The target is a DUF2262 domain-containing protein from Bacteria; the sequence used may be one domain of it.

Target sequence: MSDIVIEKINWLNDNKDKIIDIFMEENGHYVDVINEMIESGDFKADKRISEKEFVRSLFVNNVTMYVKGSETDFCLDLEVEPDYLLGHLAYMEIDSEYEVEFCGMNG

Starting binder, a minibinder: RDEELSKTYRIFPSKYRVSPDGKKVEMQVSLINEETGKVFTFLLVIEYDEEEGEYRVSPEVIGGRLSFEELEVLFVPAELLLDFYERVSRQ

A model of the two together, with the target as the first chain:
Amino acid sequence: MSDIVIEKINWLNDNKDKIIDIFMEENGHYVDVINEMIESGDFKADKRISEKEFVRSLFVNNVTMYVKGSETDFCLDLEVEPDYLLGHLAYMEIDSEYEVEFCGMNG
Amino acid sequence: RDEELSKTYRIFPSKYRVSPDGKKVEMQVSLINEETGKVFTFLLVIEYDEEEGEYRVSPEVIGGRLSFEELEVLFVPAELLLDFYERVSRQ
């Protein structure tokens, strides 16, 4: 158990760019949506946001590992602040073969 | 890695709980970055799920915000939880 937990945290630290890339593939369009809302006054902000600012709004709230030997998978609960996902939850799964999936849910 | 992180973070364990059947262990810990003063508080859980035949291991951030640039911090609470679990499981 302990070796597997540490292995998953190592993988997470070594592959954060892959996780961010998949998140942006599914959610990168929110940058344009948010910027349109800022200009119309529907989203309160001082100025338009960049993709870098959007990515920096991601925070890890929880890492849940389902430890079962070689079949171990894990999930990331991501928090977004400011709320650039407009109330949607950010949930990502990483399976035992390290395939990453974005599994956002309506909120 | 753990030794380097231990030099950077001041650790405050505050609460421990083990269920009567020993299948669930909870631990709350706060970390203070000595250089920046940034504080993280984690709720750490190990629970055995009899139905799935698996352990659920979850560090949860309950205080502060953990960015993707700071994910190495997770080694600190994970090591503490695993070490504590190993000690209580021998009873």

All structures and binding changes here come from a computer model that scores predicted interfaces, not from measurements.

## Trial 1: V61R

The first candidate carries one swap, V61R, in the binder's fourth strand. In the parent sequence, here the starting design, V61 pairs backbone to backbone with the target's N61 and packs against that same residue.

Under V61R, the interface with the target is predicted to become weaker, so the parent sequence stays unchanged.

The backbone pairing survives, and R61 even adds a hydrogen bond to the target's N61 and a salt bridge with its E79. V57, however, loses its packing on the target's M65. The new contacts don't explain the drop; perhaps holding a long, charged side chain in place here costs more than it returns.

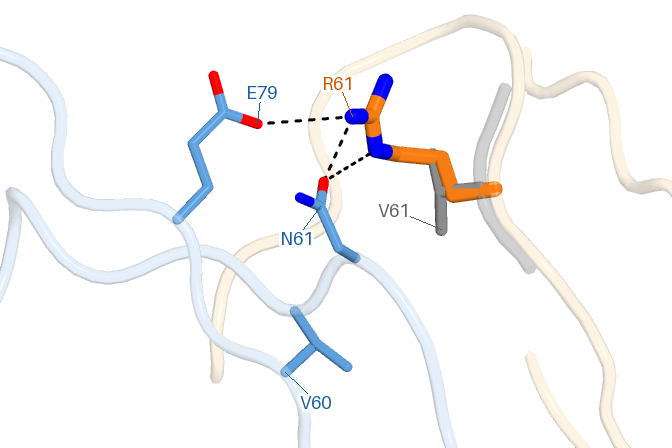
V61R on the binder, with the old side chain in gray, the new one in orange and the target's V60, N61 and E79 in blue. Each close-up shows one of several predicted models, with close polar atoms joined by dashes; the discussion ignores those that don't recur across predictions.

## Trial 2: E72L

The swap is E72L, on the binder's second helix. E72 meets the target through its backbone, which hydrogen-bonds to N13.

E72L likely disfavors complex formation, according to the model. The parent sequence carries on as it was.

L72 keeps the backbone hydrogen bond and also packs on the target's N13. Nearby, the binder's E69 gains a salt bridge with the target's K16, while V57 lets go of V5. A likely reason for the loss is polarity: greasy leucine is a poor partner for a polar asparagine.

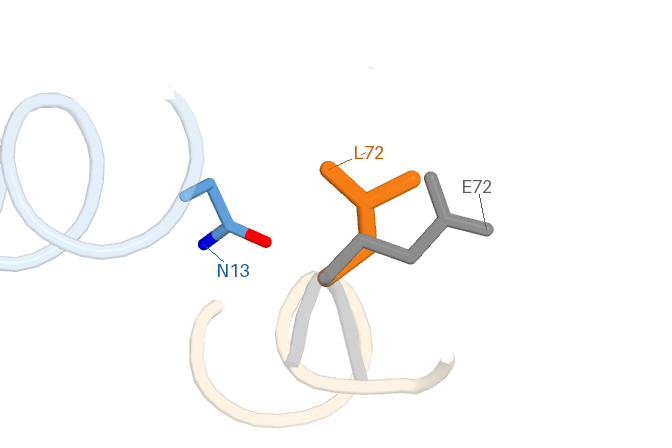
E72L on the binder, shown with the target's N13.

## Trial 3: S58Q

This candidate has the swap S58Q, in the middle of the fourth strand. S58 is a short polar residue that packs on the target's T64.

Once the S58Q variant is adopted, the binder is predicted to bind the target more tightly. The swap is carried forward, and the parent sequence now contains Q58.

Q58 packs on the target's N62 as well as T64, and hydrogen-bonds to T64. Elsewhere, P59 now packs on the target's M65 and L82 on its M1. The probable reason is reach: glutamine is longer than serine but still polar, which suits polar neighbours.

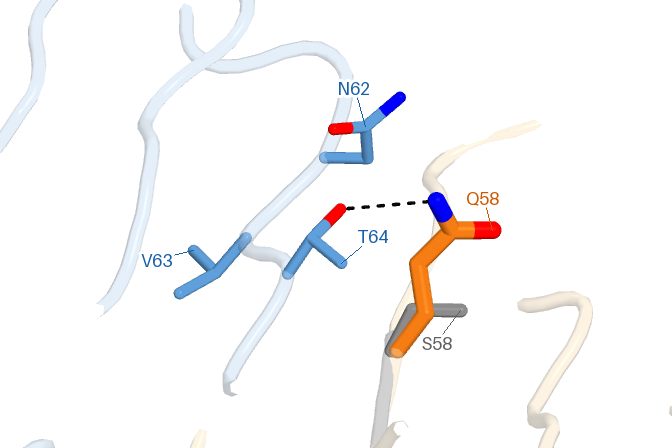
S58Q on the binder, shown with the target's N62, V63 and T64.

## Trial 4: E54R

The swap is E54R, at the start of the fourth strand. E54 packs on the target's Y66 and K68.

When E54R is introduced into the parent sequence, binding to the target is predicted to hold steady. The swap is not kept.

R54 packs on the same two target residues, though L82 loses its contact with M1. The charge reverses, yet the local packing remains, which may be why little changes.

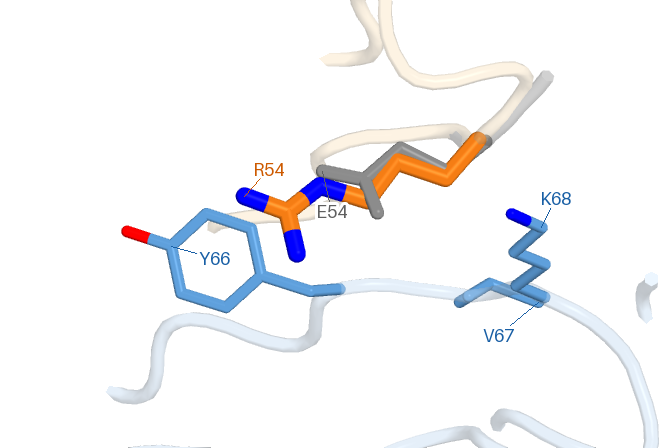
E54R on the binder, shown with the target's Y66, V67 and K68.

## Trial 5: Y55V

The swap is Y55V, next along the same strand. Y55 packs on the target's M1 and pairs backbone to backbone with V67.

Summary for Y55V: a predicted setback. The parent sequence keeps its tyrosine.

V55 retains both the M1 packing and the pairing with V67, so its own contacts don't account for the result. The visible losses lie elsewhere: P59 no longer packs on the target's M65, nor L82 on its M1. These may contribute.

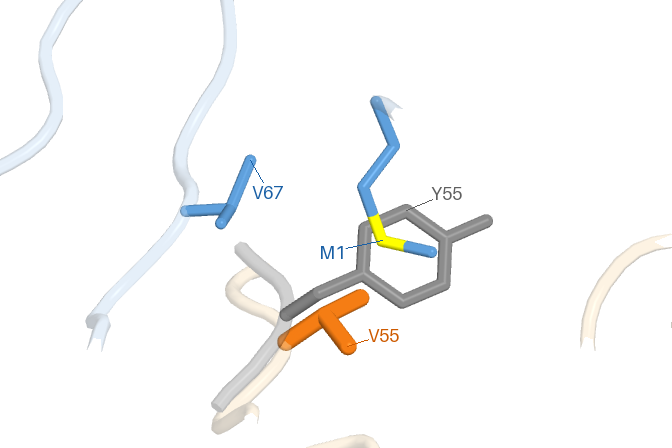
Y55V on the binder, shown with the target's M1 and V67.

## Trial 6: L66I

The swap is L66I, in the loop between the fourth strand and the second helix. L66 pairs backbone to backbone with the target's V60.

For this binder, L66I is predicted to hinder binding, and by a wide margin. The parent sequence is unchanged.

I66 keeps its pairing with V60, but the surroundings shift. F68 and E69 gain contacts around the target's K16, and F68 also pairs with L58. Meanwhile E52 and E54 lose K68, and V57 loses V5. Isoleucine has the same number of atoms as leucine but branches closer to the backbone, so it may disturb the loop's shape.

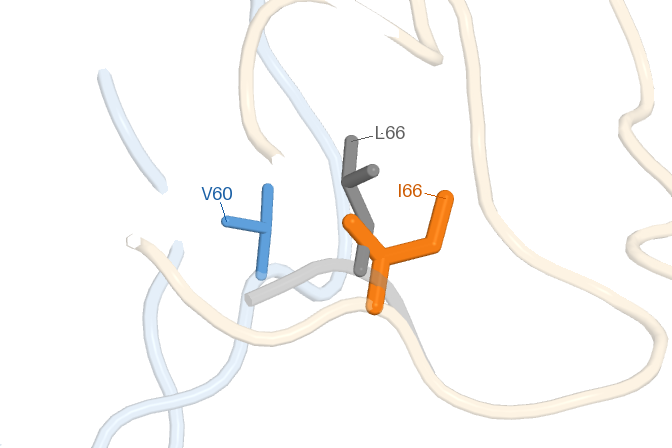
L66I on the binder, shown with the target's V60.

## Trial 7: R56V

The swap is R56V, in the fourth strand. R56 packs on the target's T64 and Y66.

Under R56V, the predicted interface with the target becomes weaker. R56 remains in the parent sequence.

V56 still packs on Y66 but no longer on T64, and L82 loses M1. Valine is much shorter than arginine, so lost reach across the target's strand is the likely cause.

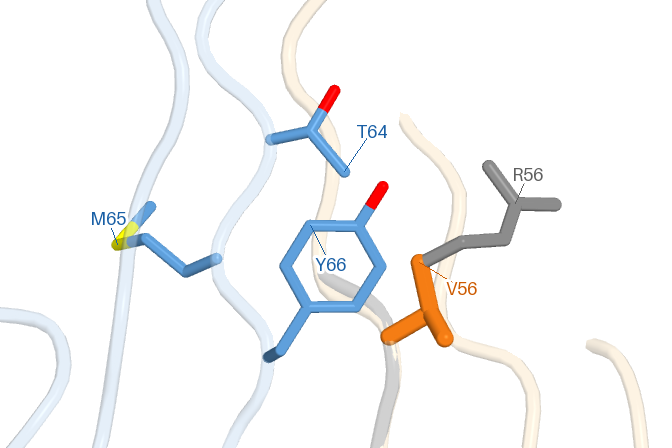
R56V on the binder, shown with the target's T64, M65 and Y66.

## Trial 8: A78G

The swap is A78G, on the second helix. A78 makes only slight contact with the target's V5 and I9.

A78G likely disfavors complex formation, by the model's estimate, and is not carried forward.

G78 is just as lightly placed, near V5, I6 and I9. F68 gains packing on the target's K16, but V57 loses V5, P59 loses M65 and L82 loses M1. Glycine makes helices more flexible, which may loosen the way this one is held against the target.

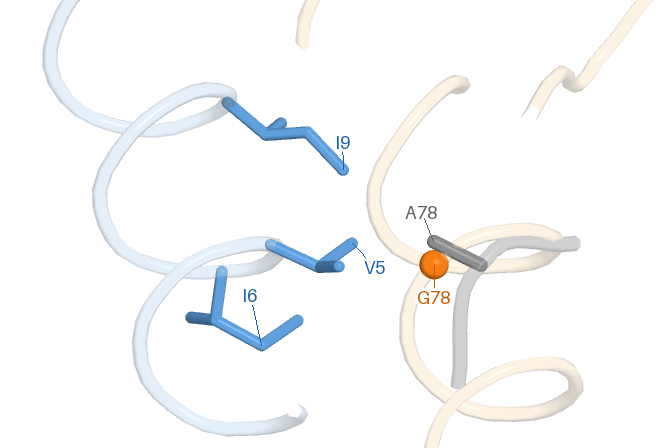
A78G on the binder, shown with the target's V5, I6 and I9.

## Trial 9: L82S

The swap is L82S, further along the second helix. L82 packs on the target's M1, S2, V5 and I6.

Once the L82S variant is adopted, the binder is predicted to bind the target about as before. The parent sequence keeps L82.

S82 gives up that packing for a side-chain hydrogen bond to the backbone of the target's S2. Elsewhere, F75 gains N13 and A78 gains I9, while Y55 loses M1, V57 loses V5 and P59 loses M65. The gains may roughly offset the losses.

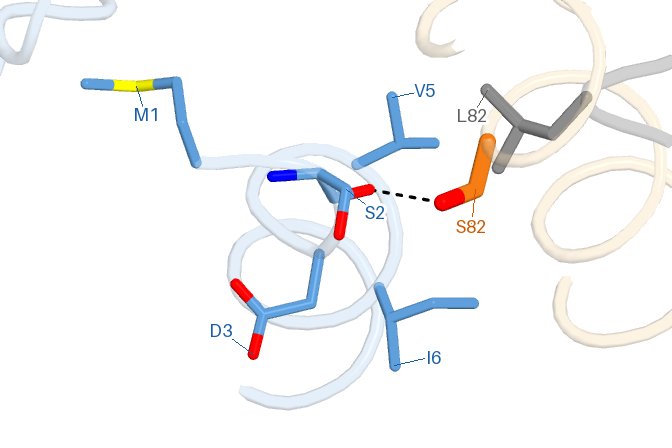
L82S on the binder, shown with the target's M1, S2, D3, V5 and I6.

## Trial 10: L71Y

The swap is L71Y, near the start of the second helix. L71 packs on the target's L12, K16 and V60, and its backbone hydrogen-bonds to N13.

When L71Y is introduced into the parent sequence, predicted binding to the target declines sharply. L71 stays.

Y71 packs on L12, N13 and K16, and its side chain hydrogen-bonds to the backbone of L12 and K16. It loses V60 and the backbone bond to N13. Nearby, F68 also loses V60 and its backbone bond to K16, though it gains other contacts. Tyrosine is larger than leucine, and probably too bulky for this spot.

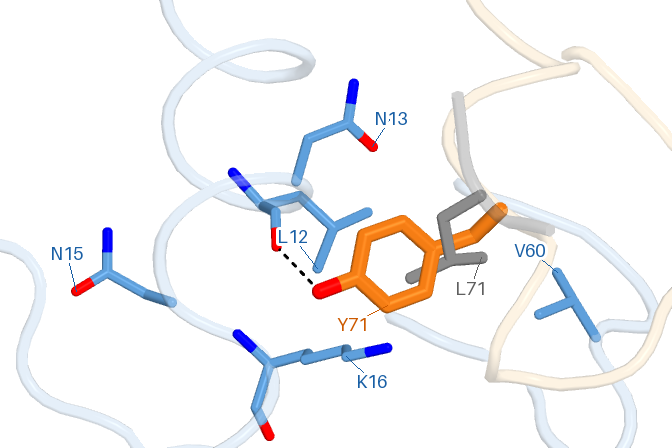
L71Y on the binder, shown with the target's L12, N13, N15, K16 and V60.

## Trial 11: P59L

The swap is P59L, in the fourth strand beside Q58. P59 pairs backbone to backbone with the target's V63 and packs on V63 and M65.

Summary for P59L: a predicted improvement. It is carried forward, so the parent sequence now holds both Q58 and L59.

L59 keeps the pairing with V63 but not the side-chain packing. Q58 moves its hydrogen bond from T64 to N62, and V57 loses its packing on M65. The contacts alone don't explain the gain. Proline generally fits poorly within a strand, so leucine may help this one hold its shape.

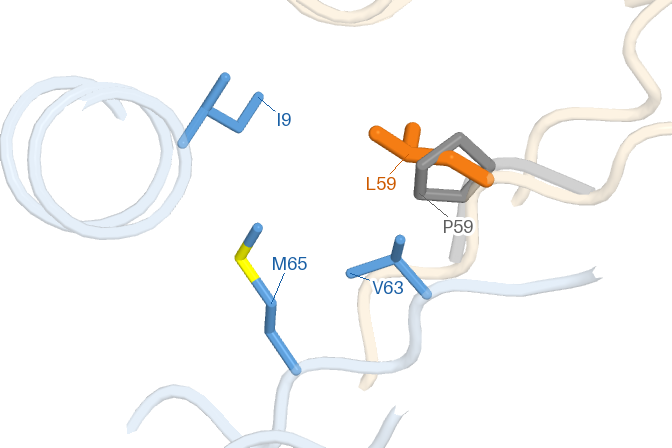
P59L on the binder, shown with the target's I9, V63 and M65.

## Trial 12: E60R

The swap is E60R, next in the strand. E60 only grazes the target's N61 and N62.

For this binder, E60R is expected to be binding-neutral, and the parent sequence is unchanged.

R60 packs on N62, a small gain from a longer side chain. It seems to add little against a neutral, polar neighbour.

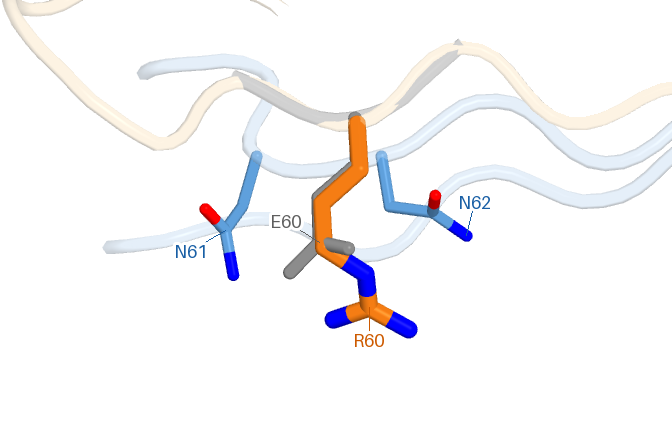
E60R on the binder, shown with the target's N61 and N62.

## Trial 13: L82I

The swap is L82I, back on the second helix. L82 again packs on the target's M1, S2, V5 and I6.

Under L82I, the interface is predicted to become neither stronger nor weaker. L82 is kept.

I82 packs on S2 and V5 only. As with serine here, lost packing brings no clear penalty, so this position is probably tolerant.

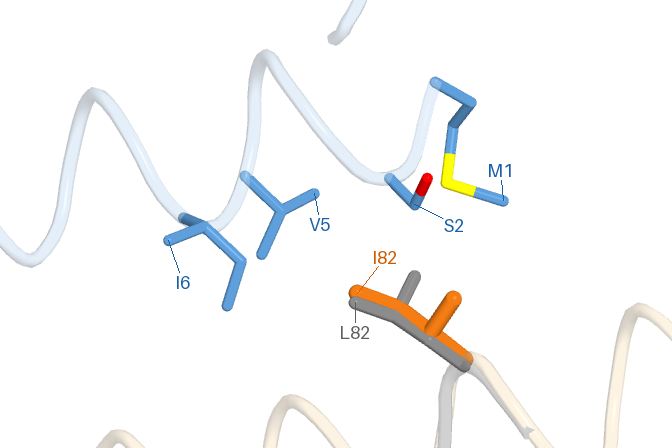
L82I on the binder, shown with the target's M1, S2, V5 and I6.

## Trial 14: L80I

The swap is L80I, on the same helix. L80 has no steady contact with the target.

L80I likely leaves complex formation unaffected, the model suggests, and the parent sequence stays as it is.

I80 doesn't reach the target either. A similar greasy side chain away from the interface gives little reason for change.

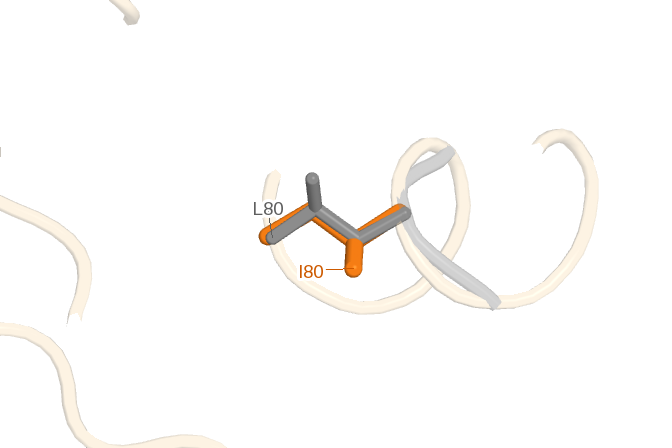
L80I on the binder, with no target residue close enough to be drawn.

## Trial 15: Y55V

The swap Y55V returns, now alongside L59. Y55 still packs on the target's M1 and pairs with V67.

Once this Y55V variant is adopted, the binder is predicted to bind the target as before. Y55 remains in the parent sequence.

V55 keeps the pairing with V67 but loses M1. The same swap looked harmful when P59 was present, so its effect seems to depend on the surrounding strand; the contacts don't show why.

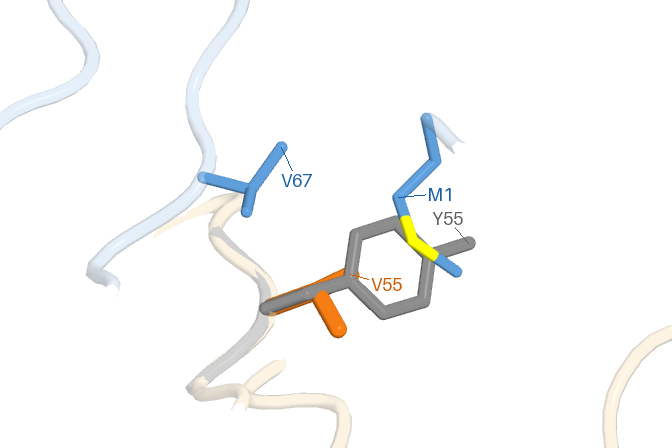
Y55V on the binder carrying L59, shown with the target's M1 and V67.

## Trial 16: L66M

The swap is L66M, in the loop. L66 pairs backbone to backbone with the target's V60.

When L66M is introduced into the parent sequence, predicted binding holds steady, and the swap is not kept.

M66 retains the pairing and also packs on V60. Unlike isoleucine, methionine is unbranched and flexible, so it probably fits the loop without disturbing it.

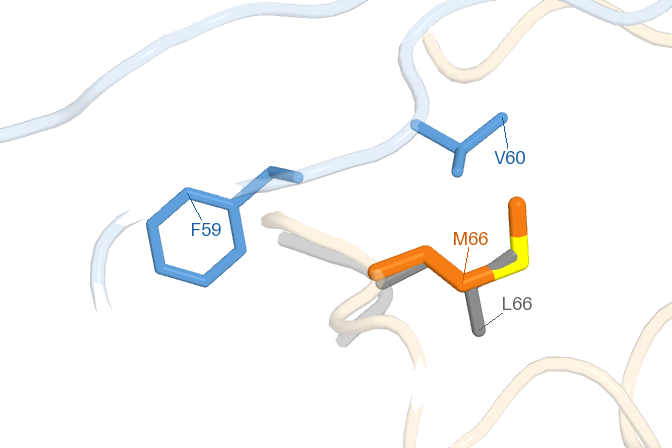
L66M on the binder, shown with the target's F59 and V60.

## The overall best

The best candidate is the starting design with S58Q/P59L, and its predicted binding is far stronger than the start's.

Final sequence: RDEELSKTYRIFPSKYRVSPDGKKVEMQVSLINEETGKVFTFLLVIEYDEEEGEYRVQLEVIGGRLSFEELEVLFVPAELLLDFYERVSRQ

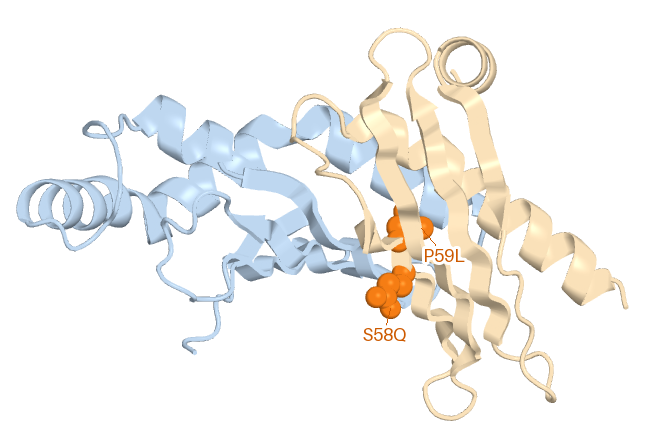
The whole final complex, with the target in pale blue, the binder in pale orange and the side chains that differ from the start as orange spheres.

## What this target wants from a binder

The predictions favor a binder strand that pairs with the target's N61 to V67 stretch, backed by a helix resting on the target's own helices.

Along that strand, position 58 favors a long polar side chain such as glutamine, near N62 and T64. Position 59 favors leucine over proline. Position 56 favors arginine's reach over valine, and 61 favors small valine over arginine, even though arginine gains a salt bridge. Positions 54 and 60 accept either charge. Position 55 is less certain: valine looks harmful beside P59 but neutral beside L59.

In the loop, position 66 favors unbranched leucine or methionine and disfavors isoleucine. On the helix, 71 favors leucine and has no room for tyrosine, 72 favors glutamate over leucine, and 78 favors alanine over glycine. Position 82 tolerates leucine, isoleucine or serine, and 80 sits clear of the target.

F68, F75 and R65 also carry modelled contacts: the two aromatics in greasy patches, the arginine beside the acidic E79 and E81. No swaps were tried there, so their importance is only inferred.

Things to avoid are bulk at 71, glycine within the helix, and judging a swap by its new contacts alone.